# Side-chain replacements in a nanobody modeled against 3-hydroxybutyryl-CoA dehydrogenase

The starting design was a nanobody (VHH) directed at a sequence from Geobacillus 3-hydroxybutyryl-CoA dehydrogenase. All structures and binding effects below were computed, and none has been tested experimentally.

Target: MAETIAVIGAGVMGSGIAQTAAMAGKTVHFYDVSETALQNGLASVEKSLRRFVKAGQLSEQEAEAALGRIRPATGSARRSFCASSLKPGI

Starting nanobody: EVQLVESGGGLVQTGDSLRLSCAASGSIAGAEYMAWFRQAPGKQRELVARVYSDDFTYYADFAKVRFTISRDTAKQTVYLQMSSLRPEDTAVYYCAVILNNPLYWGQGTQVTVSS

Here is the predicted structure of the unmutated complex.
């Protein structure tokens, strides 16, 4: 069964964690209180995955599938179904 | 299985607006996101916009000001409102959906913007 995790914070570290987990096949609930931070974080992941595709290390289909596993959400509310899957410091 | 049909393209002039529609023939209730892409002659296909299941939207830089993506889940339809069209927006516009990993594509609708 695919693991689901939550990443709280869409800064540099949070965006990297979200990307790595999504590439490993995990569903990632990607939270920040700031919509701008979420937009910037998603743009960062897309640019990174595009570099992998250009280098031949990832197919375009695999990159889009990873992006689809990242589920952005804005606001301060926690999702109860993800509480036991949260990783410290993310 | 999902089939996507785009409509609303055509020939317009610089500065005009167009609204593209993408109707799904199957259920898209479980879709991770729905998106519009475009491909100009001789160029790679590029993202225009995504809308996620929570209605969060993401736009390419060229689209942020001039284009709006939306969806109507009851009608199983996604829309792209395009305004202030320019000749460089000339492309085939494709609707796309990610549903349990497979990326489904529509046939595309041609948008041509004359100067």
């Amino acid at each position: 069964m695919a693991e689901t995790i939550a990443v709280i914070g869409a800064g540099v570290m949070g965006s990297g964690i979200a990307q790595t987990a999504a590439m490993a096949g995990k569903t990632v609930h990607f939270y920040d209180v700031s919509e701008t931070a979420l937009q910037n974080g998603l743009a960062s992941v897309e640019k990174s995955l595009r570099r992998f595709v250009k280098a031949g290390q990832l197919s375009e289909q695999e990159a889009e599938a990873a992006l689809g596993r990242i589920r952005p959400a804005t606001g301060s509310a926690r999702r109860s179904f993800c509480a036991s899957s949260l990783k410290p410091g993310i | 299985e999902v089939q996507l049909v785009e409509s609303g393209g055509g020939l317009v002039q610089t500065g005009d607006s167009l609204r593209l529609s993408c109707a799904a023939s199957g259920s898209i209730a479980g879709a991770e996101y729905m998106a519009w892409f475009r491909q100009a002659p001789g160029k790679q296909r590029e993202l225009v916009a995504r809308v996620y299941s929570d209605d969060f939207t993401y736009y390419a830089d060229f689209a942020k000001v001039r284009f709006t993506i939306s969806r109507d889940t009851a009608k199983q339809t996604v829309y792209l409102q395009m305004s202030s069209l320019r000749p460089e927006d000339t492309a085939v516009y494709y609707c796309a959906v990610i549903l349990n990993n497979p990326l489904y594509w529509g046939q595309g609708t041609q948008v041509t913007v004359s100067s």

Numbering is sequential along each chain rather than by an antibody scheme. The nanobody lay across two target helices and an adjoining strand. In CDR2, R50 formed salt bridges with target E46 and E64, Y52 rested on target P72, and F56 and Y58 covered the helix bearing target L38 and L42. CDR1 met target E64, G68 and R71, while framework F37 and CDR3 L103 also touched target E64.

All replacements were in the nanobody. Each mutant was compared with its parent, the best design up to that point.

## N101Q

N101Q left predicted binding essentially unchanged. In CDR3, asparagine had no stable partner, whereas the longer glutamine hydrogen-bonded to target R69. The added bond brought no evident benefit, and the parent was retained.

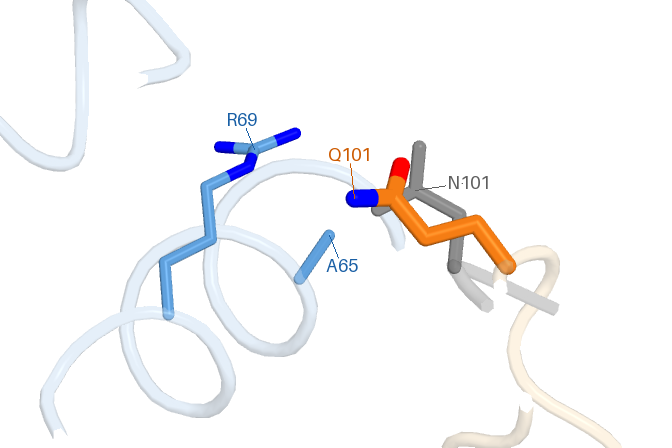
N101Q beside target A65 and R69, with the old side chain gray, the new one orange and target residues blue. Dashes in these pictures mark polar contacts in a single prediction; the text goes by what most predictions agree on, which may be fewer bonds.

## R50L/Y59K

R50L/Y59K, both in CDR2, was far less likely to bind, by the model, and was discarded. No reliable pose emerged. Leucine cannot reproduce the arginine's salt bridges to target E46 and E64, and Y59 had only grazed target Q39, so R50L was the likelier cause, though it was not tested alone.

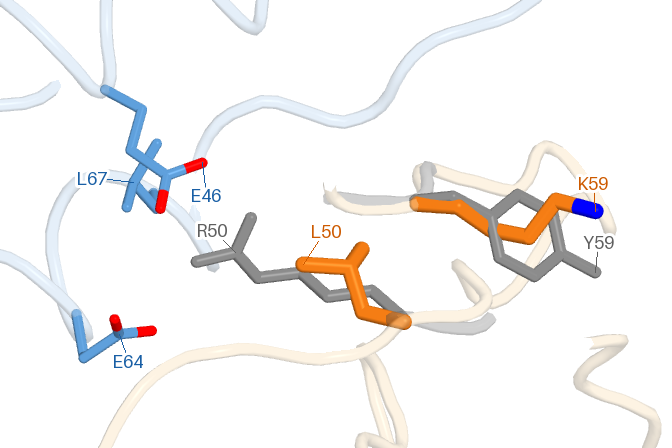
R50L/Y59K overlaid on the parent's pose, with target E46, E64 and L67.

## E32K

E32K was predicted to improve binding and became the parent. This CDR1 side chain moved from target R71 to G68, and nanobody I98 gained contact with target A65. These small shifts did not clearly explain the gain, although a positive charge may suit a site containing several glutamates.

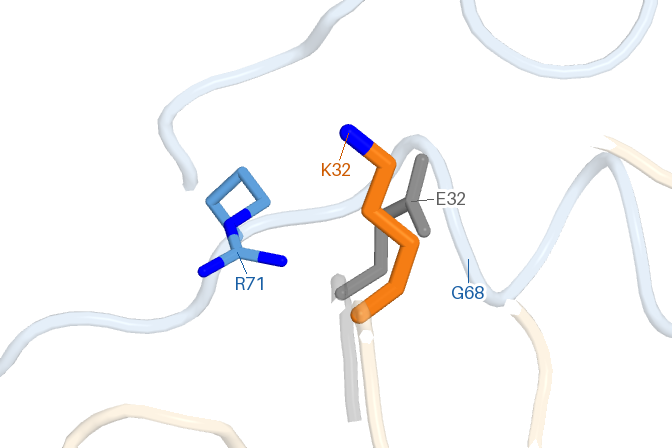
E32K with target G68 and R71.

## F56Y

F56Y scored below the parent and was not kept. The CDR2 phenylalanine had lain against target L38, Q39, L42 and P72. Tyrosine preserved most of this packing and added hydrogen bonds to target E35 and Q39, so the contacts did not account for the decline.

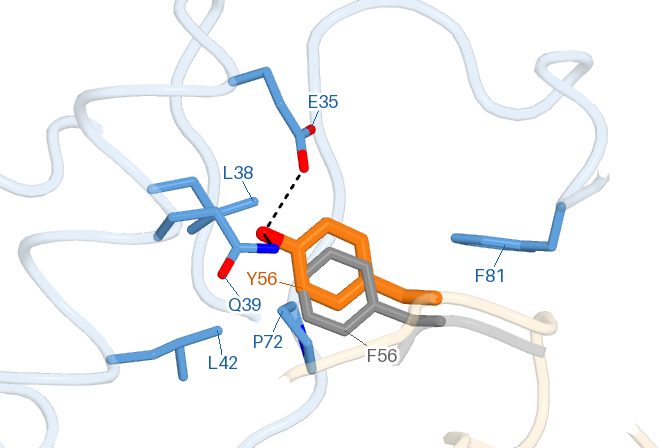
F56Y among target E35, L38, Q39, L42 and P72.

## F56H/Y58W/N101V

F56H/Y58W/N101V was predicted to impair binding severely and was rejected. Its pose was uncertain. The smaller, more polar histidine may have covered target L38 and L42 poorly, and tryptophan may have crowded target L42 and A43. Valine also could not maintain the side-chain hydrogen bond that N101 made to target Q61 in this parent.

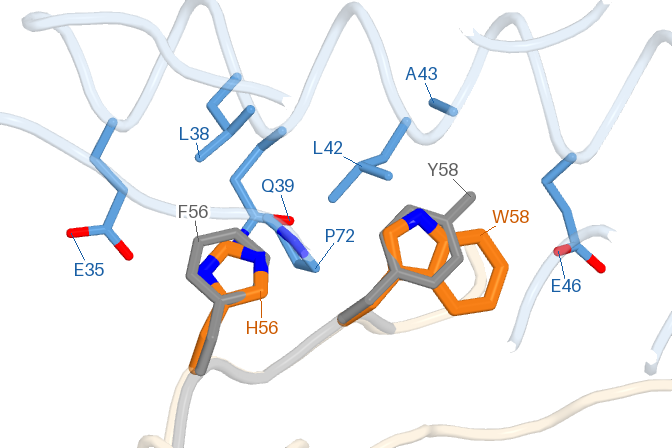
F56H and Y58W overlaid on the parent's pose, with target L38, L42, A43 and P72.

## Y52W/D54E

The model judged Y52W/D54E more likely to bind, and both CDR2 replacements were carried forward. Tyrosine had touched only target P72. The larger tryptophan also reached target L42 and R71 and hydrogen-bonded to the backbone of G68 and I70. Aspartate had scarcely met target P72, whereas the longer glutamate formed a salt bridge with R71. Either replacement, or both, could have produced the gain.

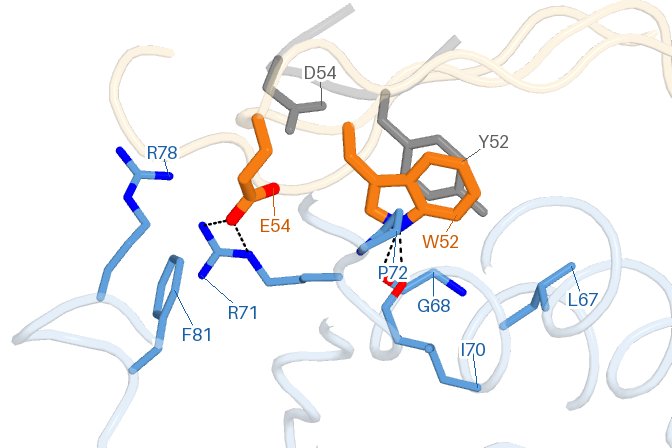
Y52W/D54E near target G68, I70, R71 and P72.

## D55G/I98S/N100D

D55G/I98S/N100D scored above its parent and succeeded it. Neither CDR2 position 55 nor CDR3 position 100 held a stable contact before or after, and the small serine gave up most of isoleucine's packing on target A65 and G68. Nanobody K32 and Y33 gained backbone hydrogen bonds while W52 lost two. The benefit may have been indirect, perhaps through loop conformation.

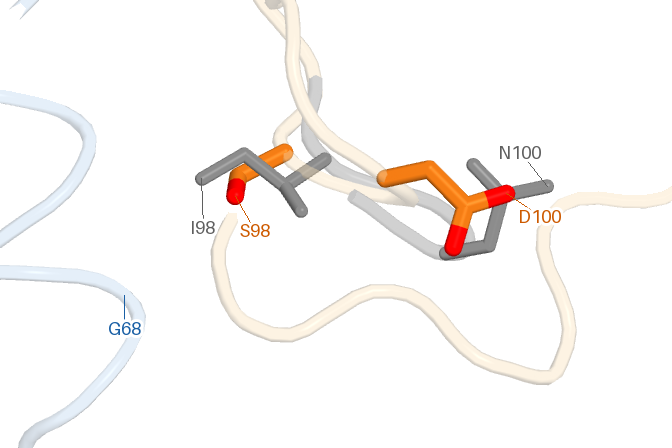
I98S and N100D near target G68, with the parent overlaid on the new pose.

## Y33E/F56L/T57A

Predicted binding diminished sharply with Y33E/F56L/T57A, and the parent stood. The model found no dependable pose. In CDR1, Y33 had hydrogen-bonded to target E64 and packed on L67 and G68, so a glutamate there would probably face repulsion. Leucine also removed the ring at position 56. T57 had bonded to target Q39 through backbone, an interaction alanine could in principle retain.

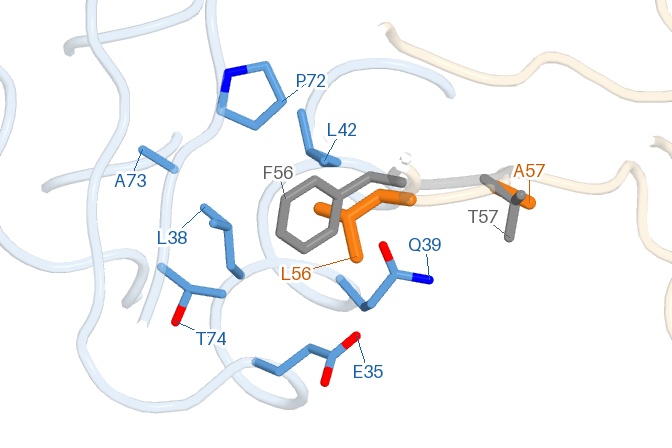
F56L and T57A overlaid on the parent's pose, with target L38, Q39, L42 and P72.

## K32E/E54N/S98L

K32E/E54N/S98L scored about level with the parent and was not adopted. The salt bridge to target R71 passed from position 54 to the new E32, while N54 hydrogen-bonded to the target P72 backbone. In CDR3, leucine packed on target A65, G68 and R69, where serine had made little contact. Gains and losses may have canceled.

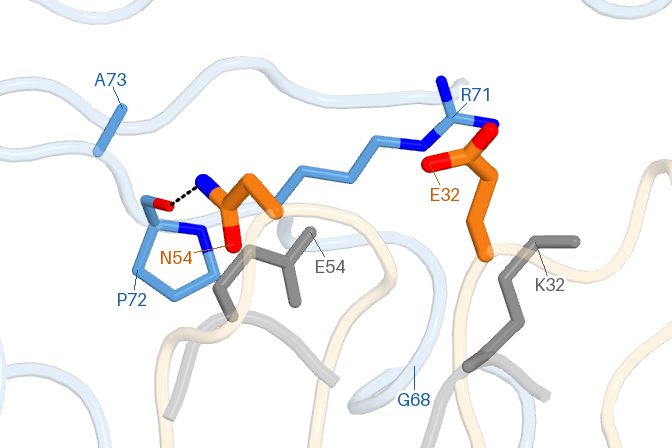
K32E and E54N with target G68, R71 and P72.

## K32E/W52Y

K32E/W52Y was much less likely to bind, by the model, and was dropped. E32 replaced a like-charge approach to target R71 with a salt bridge. However, tyrosine kept only the target P72 contact, losing tryptophan's packing on L42 and L67 and its bond to the L67 backbone. This suggested a need for the larger ring, although K32E may have shared the cost.

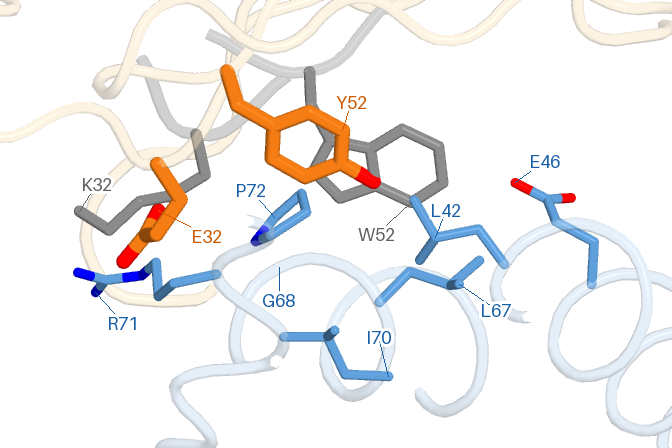
K32E/W52Y with target L42, L67, R71 and P72.

## Y33E/Y58F/N101R

Y33E/Y58F/N101R scored far below the parent, which was kept. No pose could be assigned with confidence. Y58F preserved the ring that had lain on target A43, E46 and K47, and N101 had only brushed target A65 and R69, though arginine might repel the latter. Placing a glutamate at 33, beside target E64, was again a plausible but unisolated cause.

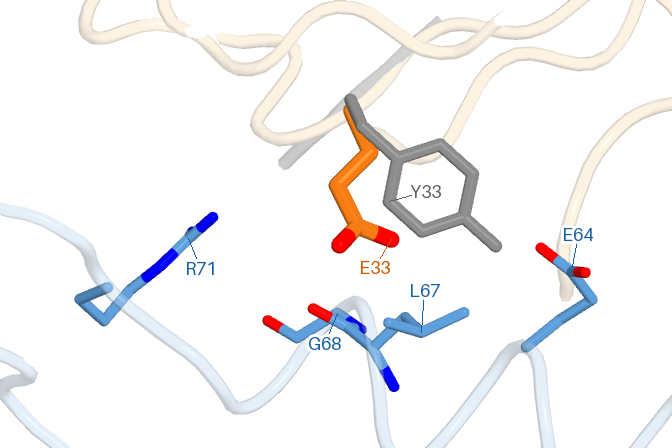
Y33E overlaid on the parent's pose, with target E64, L67 and G68.

## K32E/E54N

K32E/E54N was predicted to impair binding and was set aside. E32 again took over the salt bridge to target R71, with N54 bonded to the P72 backbone, while framework L47 and W105 lost contact with target E46 and E60. Since the same pair had been neutral alongside S98L, leucine's extra packing may have compensated in that mutant.

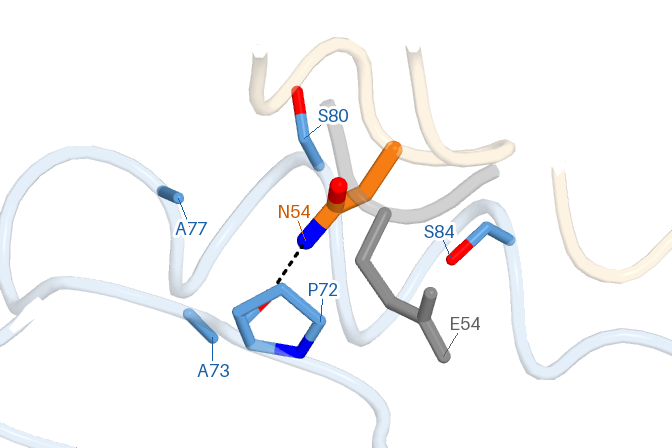
E54N near target P72 and A73, with the parent overlaid on the new pose.

## R50Y/W52Y/F56S

With R50Y/W52Y/F56S, the modeled likelihood of binding fell steeply, so the parent remained. The pose was unresolved. These CDR2 replacements removed the charge paired with target E46 and E64 and shrank both side chains covering target L42 and P72, probably weakening several anchors at once.

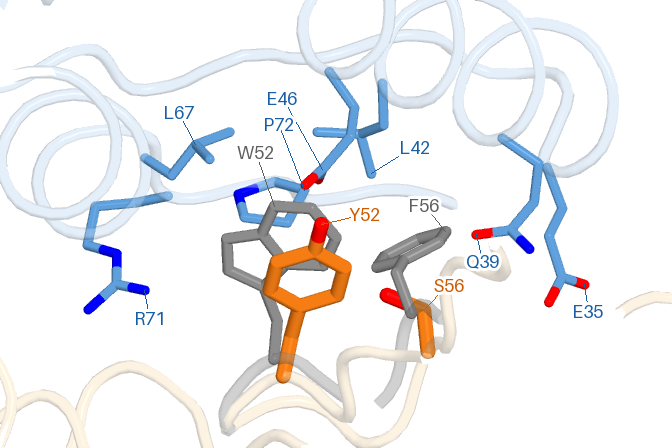
W52Y and F56S overlaid on the parent's pose, with target Q39, L42, L67 and P72.

## K32E/N101D

K32E/N101D was predicted to diminish binding greatly and was not retained. E32 touched target G68 but formed no salt bridge with R71, and D101, like the asparagine, barely reached the target. Nanobody L47, W52 and W105 each lost a packing contact. The added negative charge may have been unfavorable against this glutamate-rich surface.

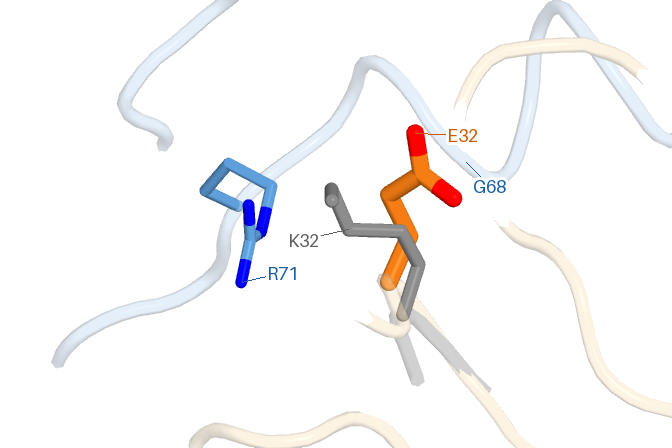
K32E with target G68 and R71.

## F56Y/T57I

F56Y/T57I was predicted to boost binding and became the parent. Tyrosine hydrogen-bonded to target E35 and Q39 while keeping the ring on L38, L42 and P72. Isoleucine preserved threonine's backbone bond to target Q39, and nanobody S53 gained a bond to target R71. Because F56Y alone had been unfavorable earlier, the gain may have depended on T57I or on the intervening replacements.

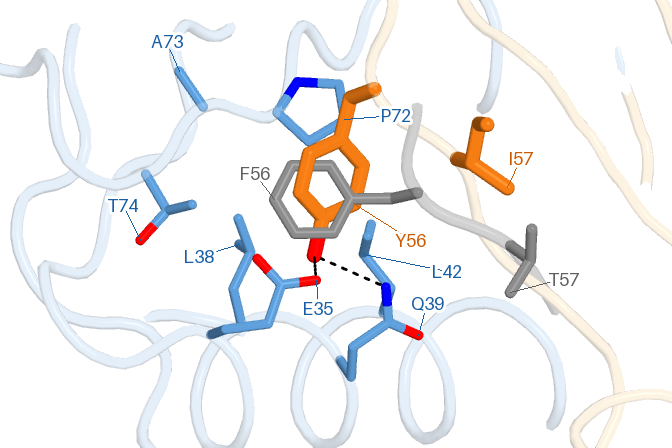
F56Y/T57I with target E35, L38, Q39, L42 and P72.

## K32E/E54N/Y56F

K32E/E54N/Y56F scored below the parent and was discarded. N54 bonded to the target P72 backbone and E32 touched only G68, leaving target R71 without its salt bridge. Phenylalanine gave up the hydrogen bonds to target E35 and Q39. Either loss could have contributed.

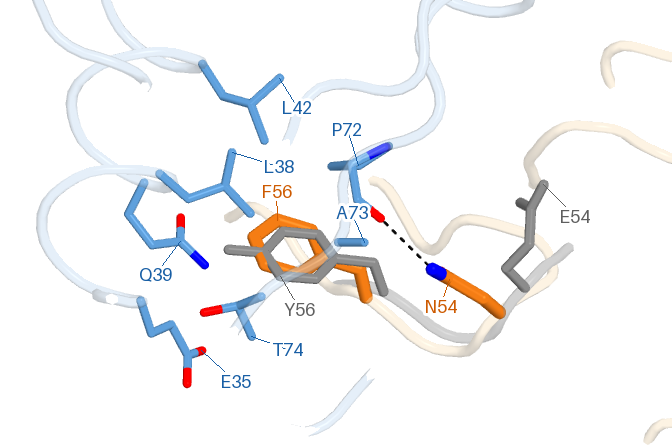
Y56F and E54N with target E35, Q39 and P72.

## Final design and target preferences

The best design carried E32K/Y52W/D54E/D55G/F56Y/T57I/I98S/N100D. It scored far above the starting nanobody, and its interface was modeled with confidence.

Final nanobody: EVQLVESGGGLVQTGDSLRLSCAASGSIAGAKYMAWFRQAPGKQRELVARVWSEGYIYYADFAKVRFTISRDTAKQTVYLQMSSLRPEDTAVYYCAVSLDNPLYWGQGTQVTVSS

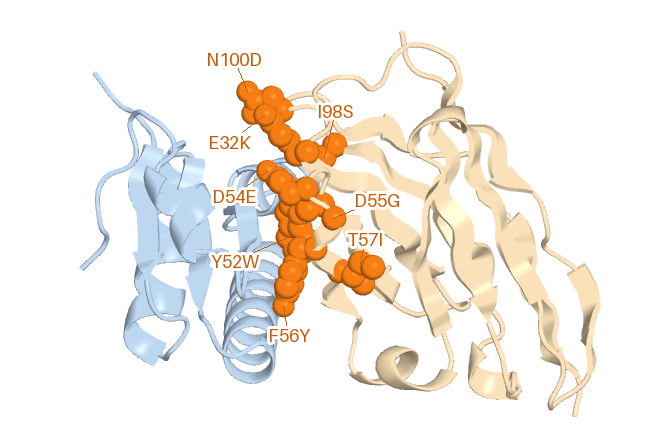
The final complex, with the target pale blue, the nanobody pale orange and replaced side chains as orange spheres.

The predictions favored an interface carried mainly by CDR2: arginine at 50 pairing with target E46 and E64, tryptophan at 52 on target L42 and P72, and glutamate at 54 reaching target R71. They also favored large aromatic rings at 56 and 58 along the helix bearing target L42, with tyrosine at 56 advantageous only in the later background with I57. In CDR1, the preferred residues were tyrosine at 33, bonded to target E64, and lysine at 32, despite its proximity to target R71.

The predictions argued against losing the charge at 50, shrinking the rings at 52 or 56, and placing acids at 32 or 33, although most of this evidence came from combined replacements. An extra hydrogen bond or salt bridge did not by itself ensure better predicted binding.